Engineer: The target is a lipoyl-binding domain-containing protein: MKLEGGQMELRDIKELMKVLKKEEMHEIKVRYGKVKLTIKNSEEPHVENIRTEIKAEKKEEQKIDTVKEEVVKSQNVGEIKLANLEKGMPVHKGMKLGKITTIGVETDVKSPVDGVLKEILVSDQAAVDFAKPLFIIEVL

The starting binder is a nanobody: QVQLVESGGGLVQAEGSLRLSCLVSGDLFSGYVMGWYRQAPGKQREFVARINDQGDKSYADSVRGRFTISKDNSKKTLYLQMGSLQPEDTAVYYCRLIAYDDYWGQGTQVTVSS

The two are predicted to dock like this:
């Protein structure tokens, strides 16, 4: 099992298995970020509910992903012109927050959700590139 | 490759203080929005404090006046000074860096006993 940016490498798992065998431990439980790993030192078939522990780990991941904020990022390279915005104003899905101009082509920047505009991360007429953070919206 | 590592959590009595630190490894520190979030057991992760690239600070209403966010660019470290701690502040605290990608730390546990 290999975890990029928070994942365990196969080498790490092998070291845990060596410790488990060397110390004759029943099990090792490791938490790495939002992932819980249980390694059991057992030769017998068990009625162990490993699948249940895996499902619990996935439920824990859902808690991590429930932040009530949406970061609106640029999908284009160009110059952004902001709409008439104020921090704290309500926004709705599809509401125009501004537009990005790329050599004679304009593309609207729209809110992806209903919510409250919490942050404006760029100045009017600023240069933006792909994936530049533009707004933070608190999701209703 | 960016990694955020929180530290400074622990057990503290009500009305106590803690200072959390978030060390940022890699090239993505200055010029980006950073913040602290927290998640109590059984609850959604919530915003606590944020500091933008201009040094402007924002706080959740529940912590305003008690917590102070700051950063030290030379140490690539984001701080959260927590004062007048109450049991409802008990949570795992997460550091966040908002850049072209969205980066999170692993969290540090803060437990406030009555």
């Amino acid at each position: 099992m290999k975890l990029e940016g928070g994942q365990m490498e196969l080498r790490d798992i092998k070291e845990l298995m060596k410790v488990l065998k060397k110390e004759e431990m029943h099990e090792i439980k490791v938490r790495y970020g939002k992932v819980k790993l249980t390694i059991k030192n057992s030769e017998e078939p068990h009625v162990e509910n490993i699948r249940t522990e895996i499902k619990a780990e996935k439920k824990e991941e859902q808690k991590i992903d429930t932040v009530k904020e949406e970061v609106v990022k640029s999908q284009n390279v160009g110059e952004i012109k902001l709409a008439n915005l104020e921090k704290g104003m309500p926004v709705h899905k599809g509401m125009k927050l501004g537009k990005i101009t790329t050599i004679g082509v304009e593309t609207d920047v729209k809110s992806p959700v209903d919510g409250v505009l919490k942050e404006i991360l760029v100045s009017d007429q600023a240069a933006v590139d792909f994936a530049k953070p533009l707004f933070i919206i608190e999701v209703l | 490759q960016v990694q955020l590592v929180e530290s400074g959590g622990g057990l503290v009595q009500a009305e106590g203080s803690l200072r959390l630190s978030c060390l940022v490894s890699g090239d993505l520190f200055s010029g980006y929005v950073m913040g602290w979030y927290r998640q109590a057991p059984g609850k959604q992760r919530e915003f606590v404090a944020r500091i933008n690239d201009q040094g402007d600070k924002s706080y959740a209403d529940s912590v305003r006046g008690r917590f102070t966010i700051s950063k030290d660019n030379s140490k690539k470290t984001l701080y959260l000074q927590m004062g007048s701690l109450q049991p409802e502040d008990t949570a795992v605290y997460y550091c966040r860096l908002i850049a072209y990608d969205d980066y999170w730390g692993q969290g540090t546990q803060v437990t406030v006993s009555s």

How does it sit?

Analyst: Structures and outcomes here are all computed, so real binding may differ. Numbering runs sequentially along each chain, without an antibody scheme.

The nanobody's framework lies along target residues T66 to E69: Y37, R45 and W104 touch V67, Q44 meets T66 and K68, and Y37 hydrogen-bonds to E69. In CDR1, V33 rests on target L121. In CDR2, R50 forms salt bridges with target E69 and E119 and leans on I136, while S58 hydrogen-bonds to E119. In CDR3, R96 pairs with target E69, and I98 sits against V71 and P133. Binder Y100 hydrogen-bonds to target D129 and, through its backbone, to K73, and lies against A131 and K132.

Engineer: What does the replacement I98F do in the binder's CDR3?

Analyst: The candidate is predicted to bind worse than the start, which remains the incumbent, our best so far. Phenylalanine gives up isoleucine's contacts with target V71 and P133 and touches I136 instead. The binder shifts, and its Y37 loses target V67. The ring is hydrophobic too, but probably the wrong shape for this spot.

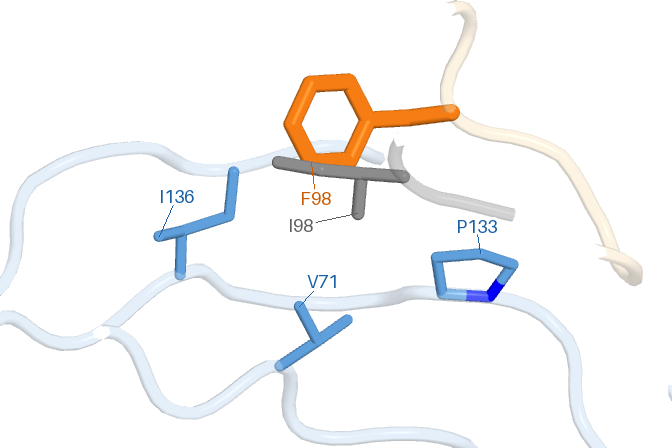
I98F near target V71, P133 and I136, with the old side chain gray, the new one orange and target residues blue. In every panel, a dashed line is a polar contact in that particular model; the text goes by what most predictions agree on, which may be fewer bonds.

Engineer: And K57I, in CDR2?

Analyst: Predicted binding improves, making this the incumbent. Neither lysine nor isoleucine touches the target consistently, so contacts don't explain the gain. The binder settles differently, and a β-branched residue might help shape the strand carrying its S58, but that is conjecture.

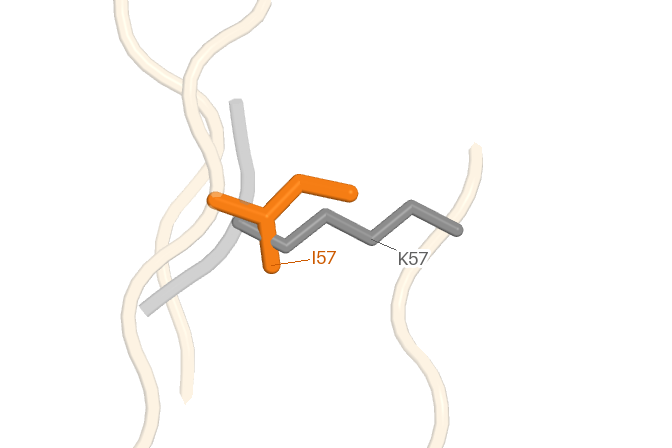
K57I, with no target residue near enough to draw.

Engineer: What about its neighbour, S58T?

Analyst: That is predicted to bind worse, so serine stays. Threonine preserves the hydrogen bond to target E119. Its extra methyl might be awkward there, though the contacts show no cause.

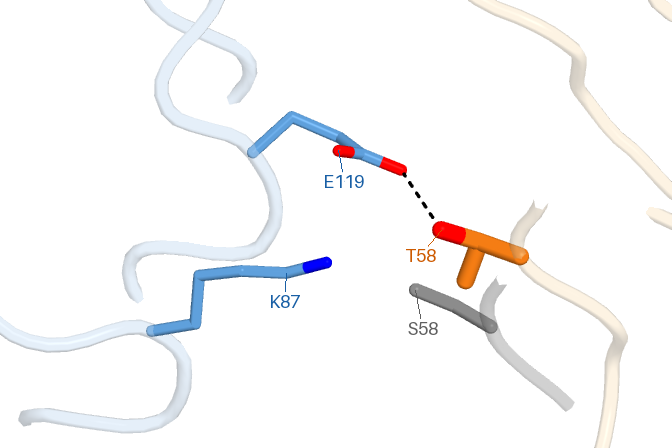
S58T beside target K87 and E119.

Engineer: Suppose the same position takes arginine, S58R?

Analyst: The prediction is far worse binding, and it is dropped. Arginine lies against target E119 and K87, but serine's hydrogen bond is gone and no salt bridge replaces it. Its positive charge also ends up near that of K87, which probably adds repulsion.

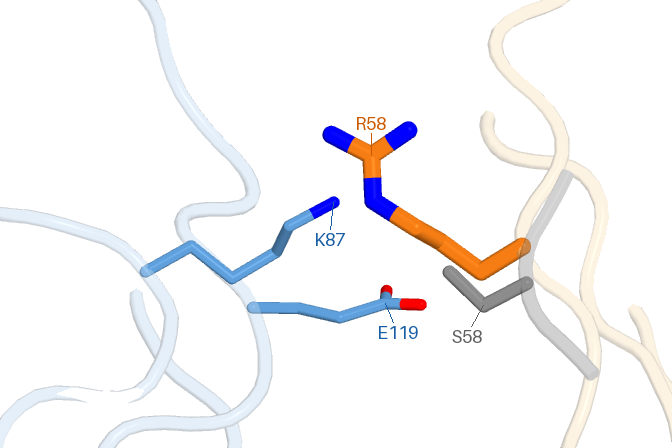
S58R with target K87 and E119.

Engineer: How does N52L fare, also in CDR2?

Analyst: It is predicted to bind better and joins K57I in the incumbent. Asparagine only grazes target K87, E119 and L121. With the binder repositioned, leucine nestles against E119 and L121. Covering the target's leucine with another nonpolar side chain plausibly accounts for the gain.

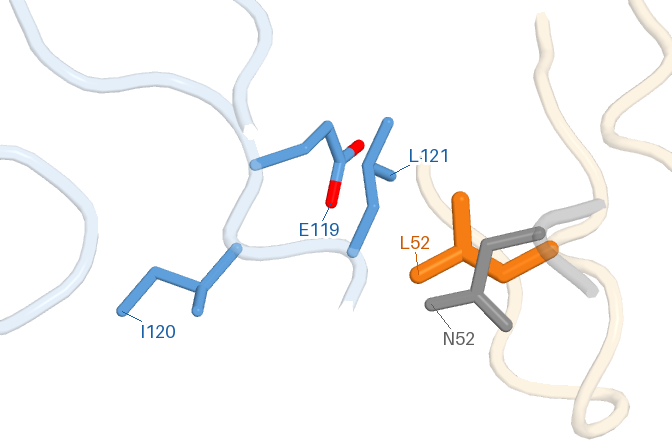
N52L near target E119, I120 and L121, with the old binder laid onto the new pose.

Engineer: What if V33M in CDR1 comes with Y100I and D101V in CDR3?

Analyst: Together they are predicted to bind far worse, and none is kept. In the incumbent, V33 brushes target L121, D101 brushes K73, and Y100 touches A131 while its backbone bonds to K73. The candidate has no reliable placement, so I can't describe new contacts or blame a particular replacement.

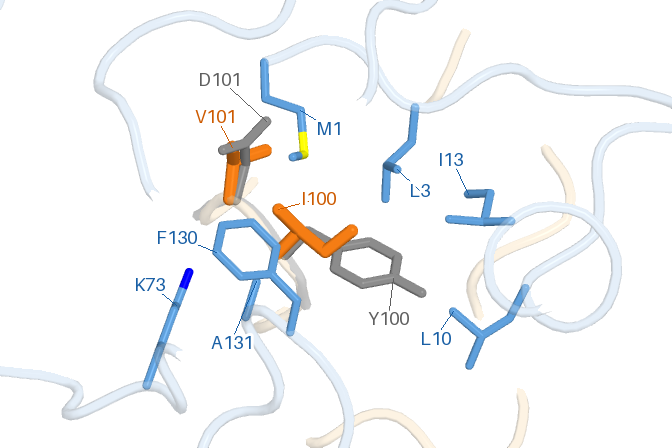
Y100I and D101V laid onto the earlier pose, with target residues including K73, F130 and A131.

Engineer: Back in CDR2, what comes of S58I?

Analyst: Far worse predicted binding, so the incumbent stands. Isoleucine touches target E119 but has no hydroxyl to bond with it, and the binder moves. A greasy group likely makes a poor substitute for the carboxylate's polar partner.

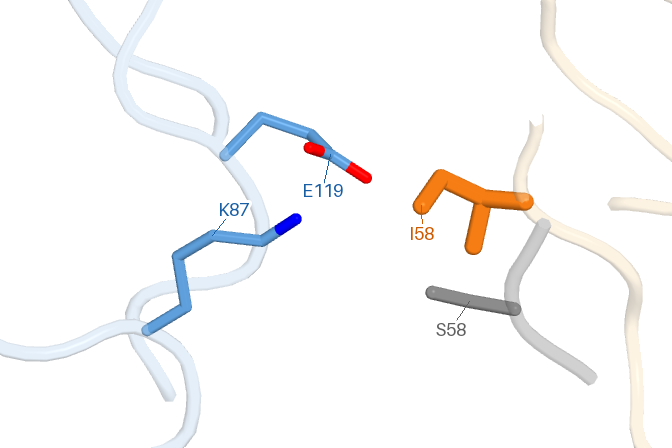
S58I next to target K87 and E119.

Engineer: And Y100L alone?

Analyst: This candidate is predicted to bind worse, and tyrosine stays. Leucine retains the backbone bond to target K73 and the contact with A131, although the binder shifts. Those contacts leave the loss unexplained; tyrosine's broad ring and hydroxyl may simply suit this partly polar surface.

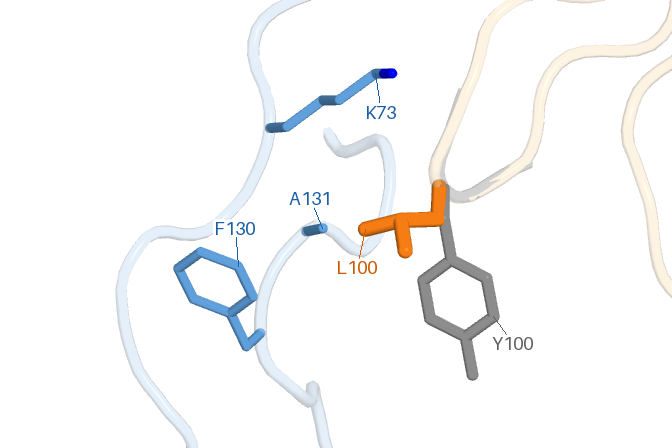
Y100L near target K73, F130 and A131, with the old binder laid onto the new pose.

Engineer: What happens with R96L, I98L and Y103F together in CDR3?

Analyst: They are predicted to bind far worse and are set aside. Position 96 loses its salt bridge to target E69, and leucine at 98 keeps V71 but not P133. Neither residue at 103 makes a lasting contact. As the binder moves, its D102 pairs with target K73, but its L52, Y100 and W104 come off L121, A131 and V67, respectively. The lost salt bridge is a plausible culprit, though it isn't tested separately.

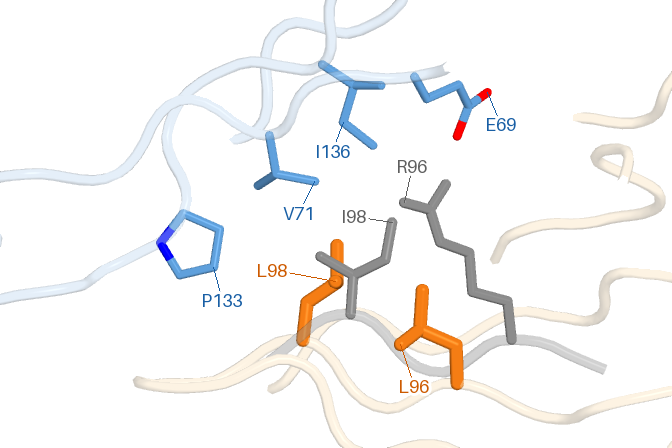
R96L and I98L with target E69, V71, P133 and I136.

Engineer: And D27Q, F29P and M34L, all in CDR1?

Analyst: Binding is predicted to be better, and all three enter the incumbent. None of these positions holds a contact with the target, before or after. Yet the binder resettles, with its Y100 reaching target F130 and its D102 forming a salt bridge to K73. A reshaped CDR1 may help seat CDR3, but no single replacement can take the credit.

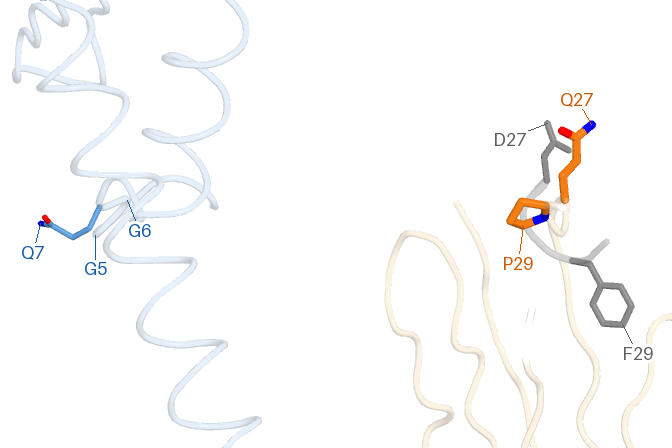
D27Q and F29P, with target G5, G6 and Q7.

Engineer: What does L52W do in CDR2?

Analyst: Tryptophan is predicted to bind far worse, so leucine remains. The incumbent's L52 rests on target L121. Tryptophan touches both L121 and E119, but the binder shifts and its V33 loses L121. The large ring may displace its neighbour, suggesting limited room on this patch.

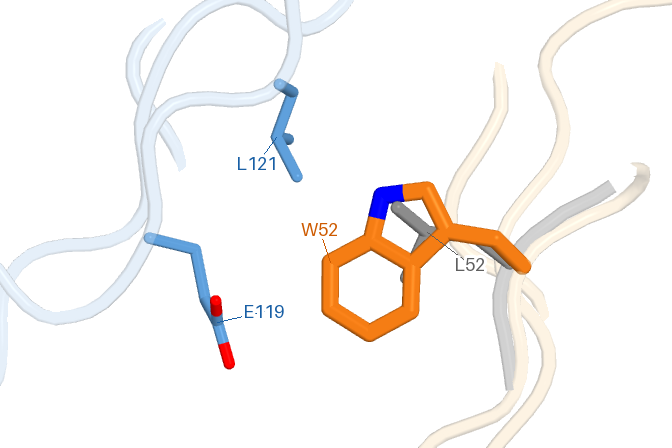
L52W against target E119 and L121, with the old binder laid onto the new pose.

Engineer: How about I98R in CDR3?

Analyst: It is predicted to bind far worse and isn't carried forward. Isoleucine fits against target V71 and P133, whereas the arginine candidate finds no dependable arrangement. A long, charged side chain probably conflicts with that nonpolar surface, as nearby target K73 might with its charge.

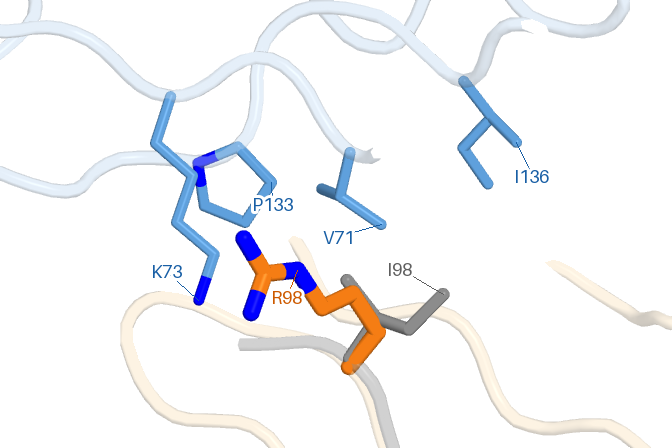
I98R laid onto the earlier pose, near target V71, K73, P133 and I136.

Engineer: What does S58T do on the present incumbent?

Analyst: Predicted binding is about the same, so serine stays. The hydrogen bond to target E119 survives while the binder shifts. Given its earlier result, threonine's cost seems to depend on the surrounding design. It still fares better than the replacements here that lack a hydroxyl.

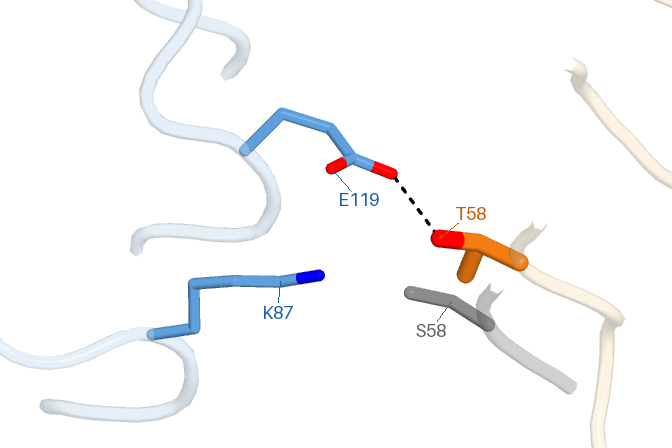
S58T alongside target K87 and E119.

Engineer: And I98T, A99G and D101N together in CDR3?

Analyst: The combination is predicted to bind worse, leaving the incumbent in place. The binder moves, and threonine keeps target V71 but loses P133. Glycine preserves alanine's backbone bond to target K73, and asparagine only skims K73, as aspartate does. Reduced nonpolar contact or a floppier loop could be responsible, but the effects can't be separated.

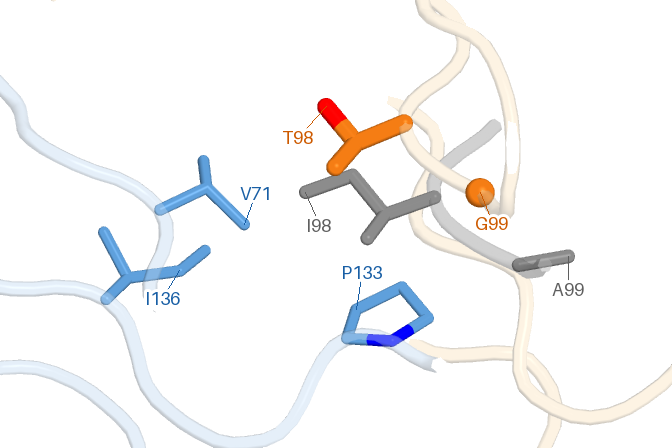
I98T and A99G near target V71, P133 and I136.

Engineer: What about R50S in CDR2 with Y100I and D101S in CDR3?

Analyst: That candidate is predicted to bind far worse and is discarded. No trustworthy pose emerges. Serine cannot reproduce R50's salt bridges to target E69 and E119, and isoleucine lacks the ring and hydroxyl that Y100 presents to target residues D129 through K132. Binder D101 has only a glancing contact with K73 to lose. Either larger loss could matter, but neither is isolated.

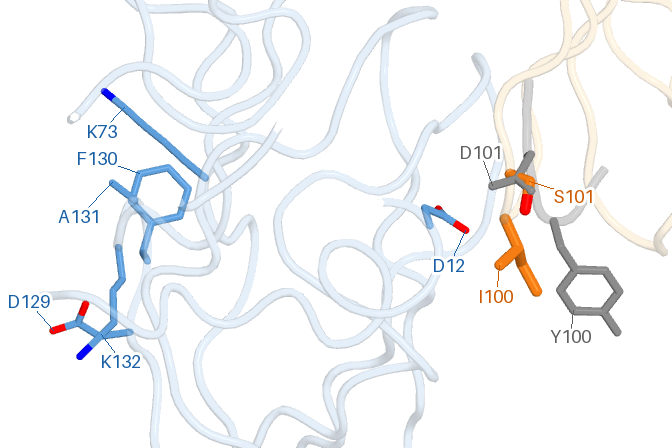
Y100I and D101S with target residues including K73, D129, F130, A131 and K132.

Engineer: And V33D in CDR1 with I98N and Y100G in CDR3?

Analyst: Again the prediction is far worse binding, and the incumbent holds. The candidate's position on the target is uncertain. It puts a charge where V33 meets target L121, an amide where I98 meets V71 and P133, and no side chain where Y100 covers D129 through K132. Stripping so much nonpolar surface likely hurts, though each replacement's share is unknown.

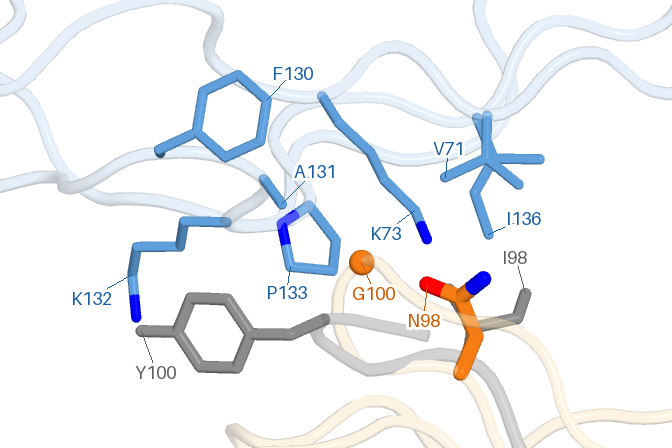
I98N and Y100G laid onto the earlier pose, with target residues including V71, F130, A131 and P133.

Engineer: Which design comes out best overall?

Analyst: The one carrying D27Q, F29P, M34L, N52L and K57I. It is predicted to bind far better than the start, with a confidently modelled interface. Its sequence is: QVQLVESGGGLVQAEGSLRLSCLVSGQLPSGYVLGWYRQAPGKQREFVARILDQGDISYADSVRGRFTISKDNSKKTLYLQMGSLQPEDTAVYYCRLIAYDDYWGQGTQVTVSS

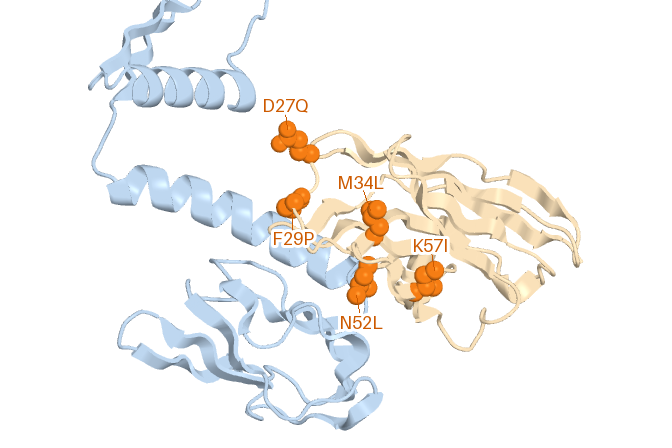
The final complex, with the target pale blue, the binder pale orange and side chains that differ from the start as orange spheres.

Engineer: So what does this target want from a binder?

Analyst: The predictions favor positive and polar partners for its glutamates. Binder R50 pairs with target E69 and E119, while R96 and Y37 also engage E69, although these residues are never replaced alone. Position 58 does best with a small hydroxyl side chain facing E119, preferably serine.

On the nonpolar patches, they favor moderately sized aliphatic residues: binder V33 and L52 on target L121, and I98 on V71 and P133. Tyrosine at 100 covers target D129 through K132, while the CDR3 backbone and D102 hold K73. Framework Y37, Q44 and R45 support the interface along target V67 to E69.

They disfavor tryptophan at 52, phenylalanine or arginine at 98, arginine or isoleucine at 58, and leucine at 100. Positions without target contacts deserve attention too, since K57I and the combined D27Q, F29P and M34L improve predicted binding, apparently by changing how the nanobody sits.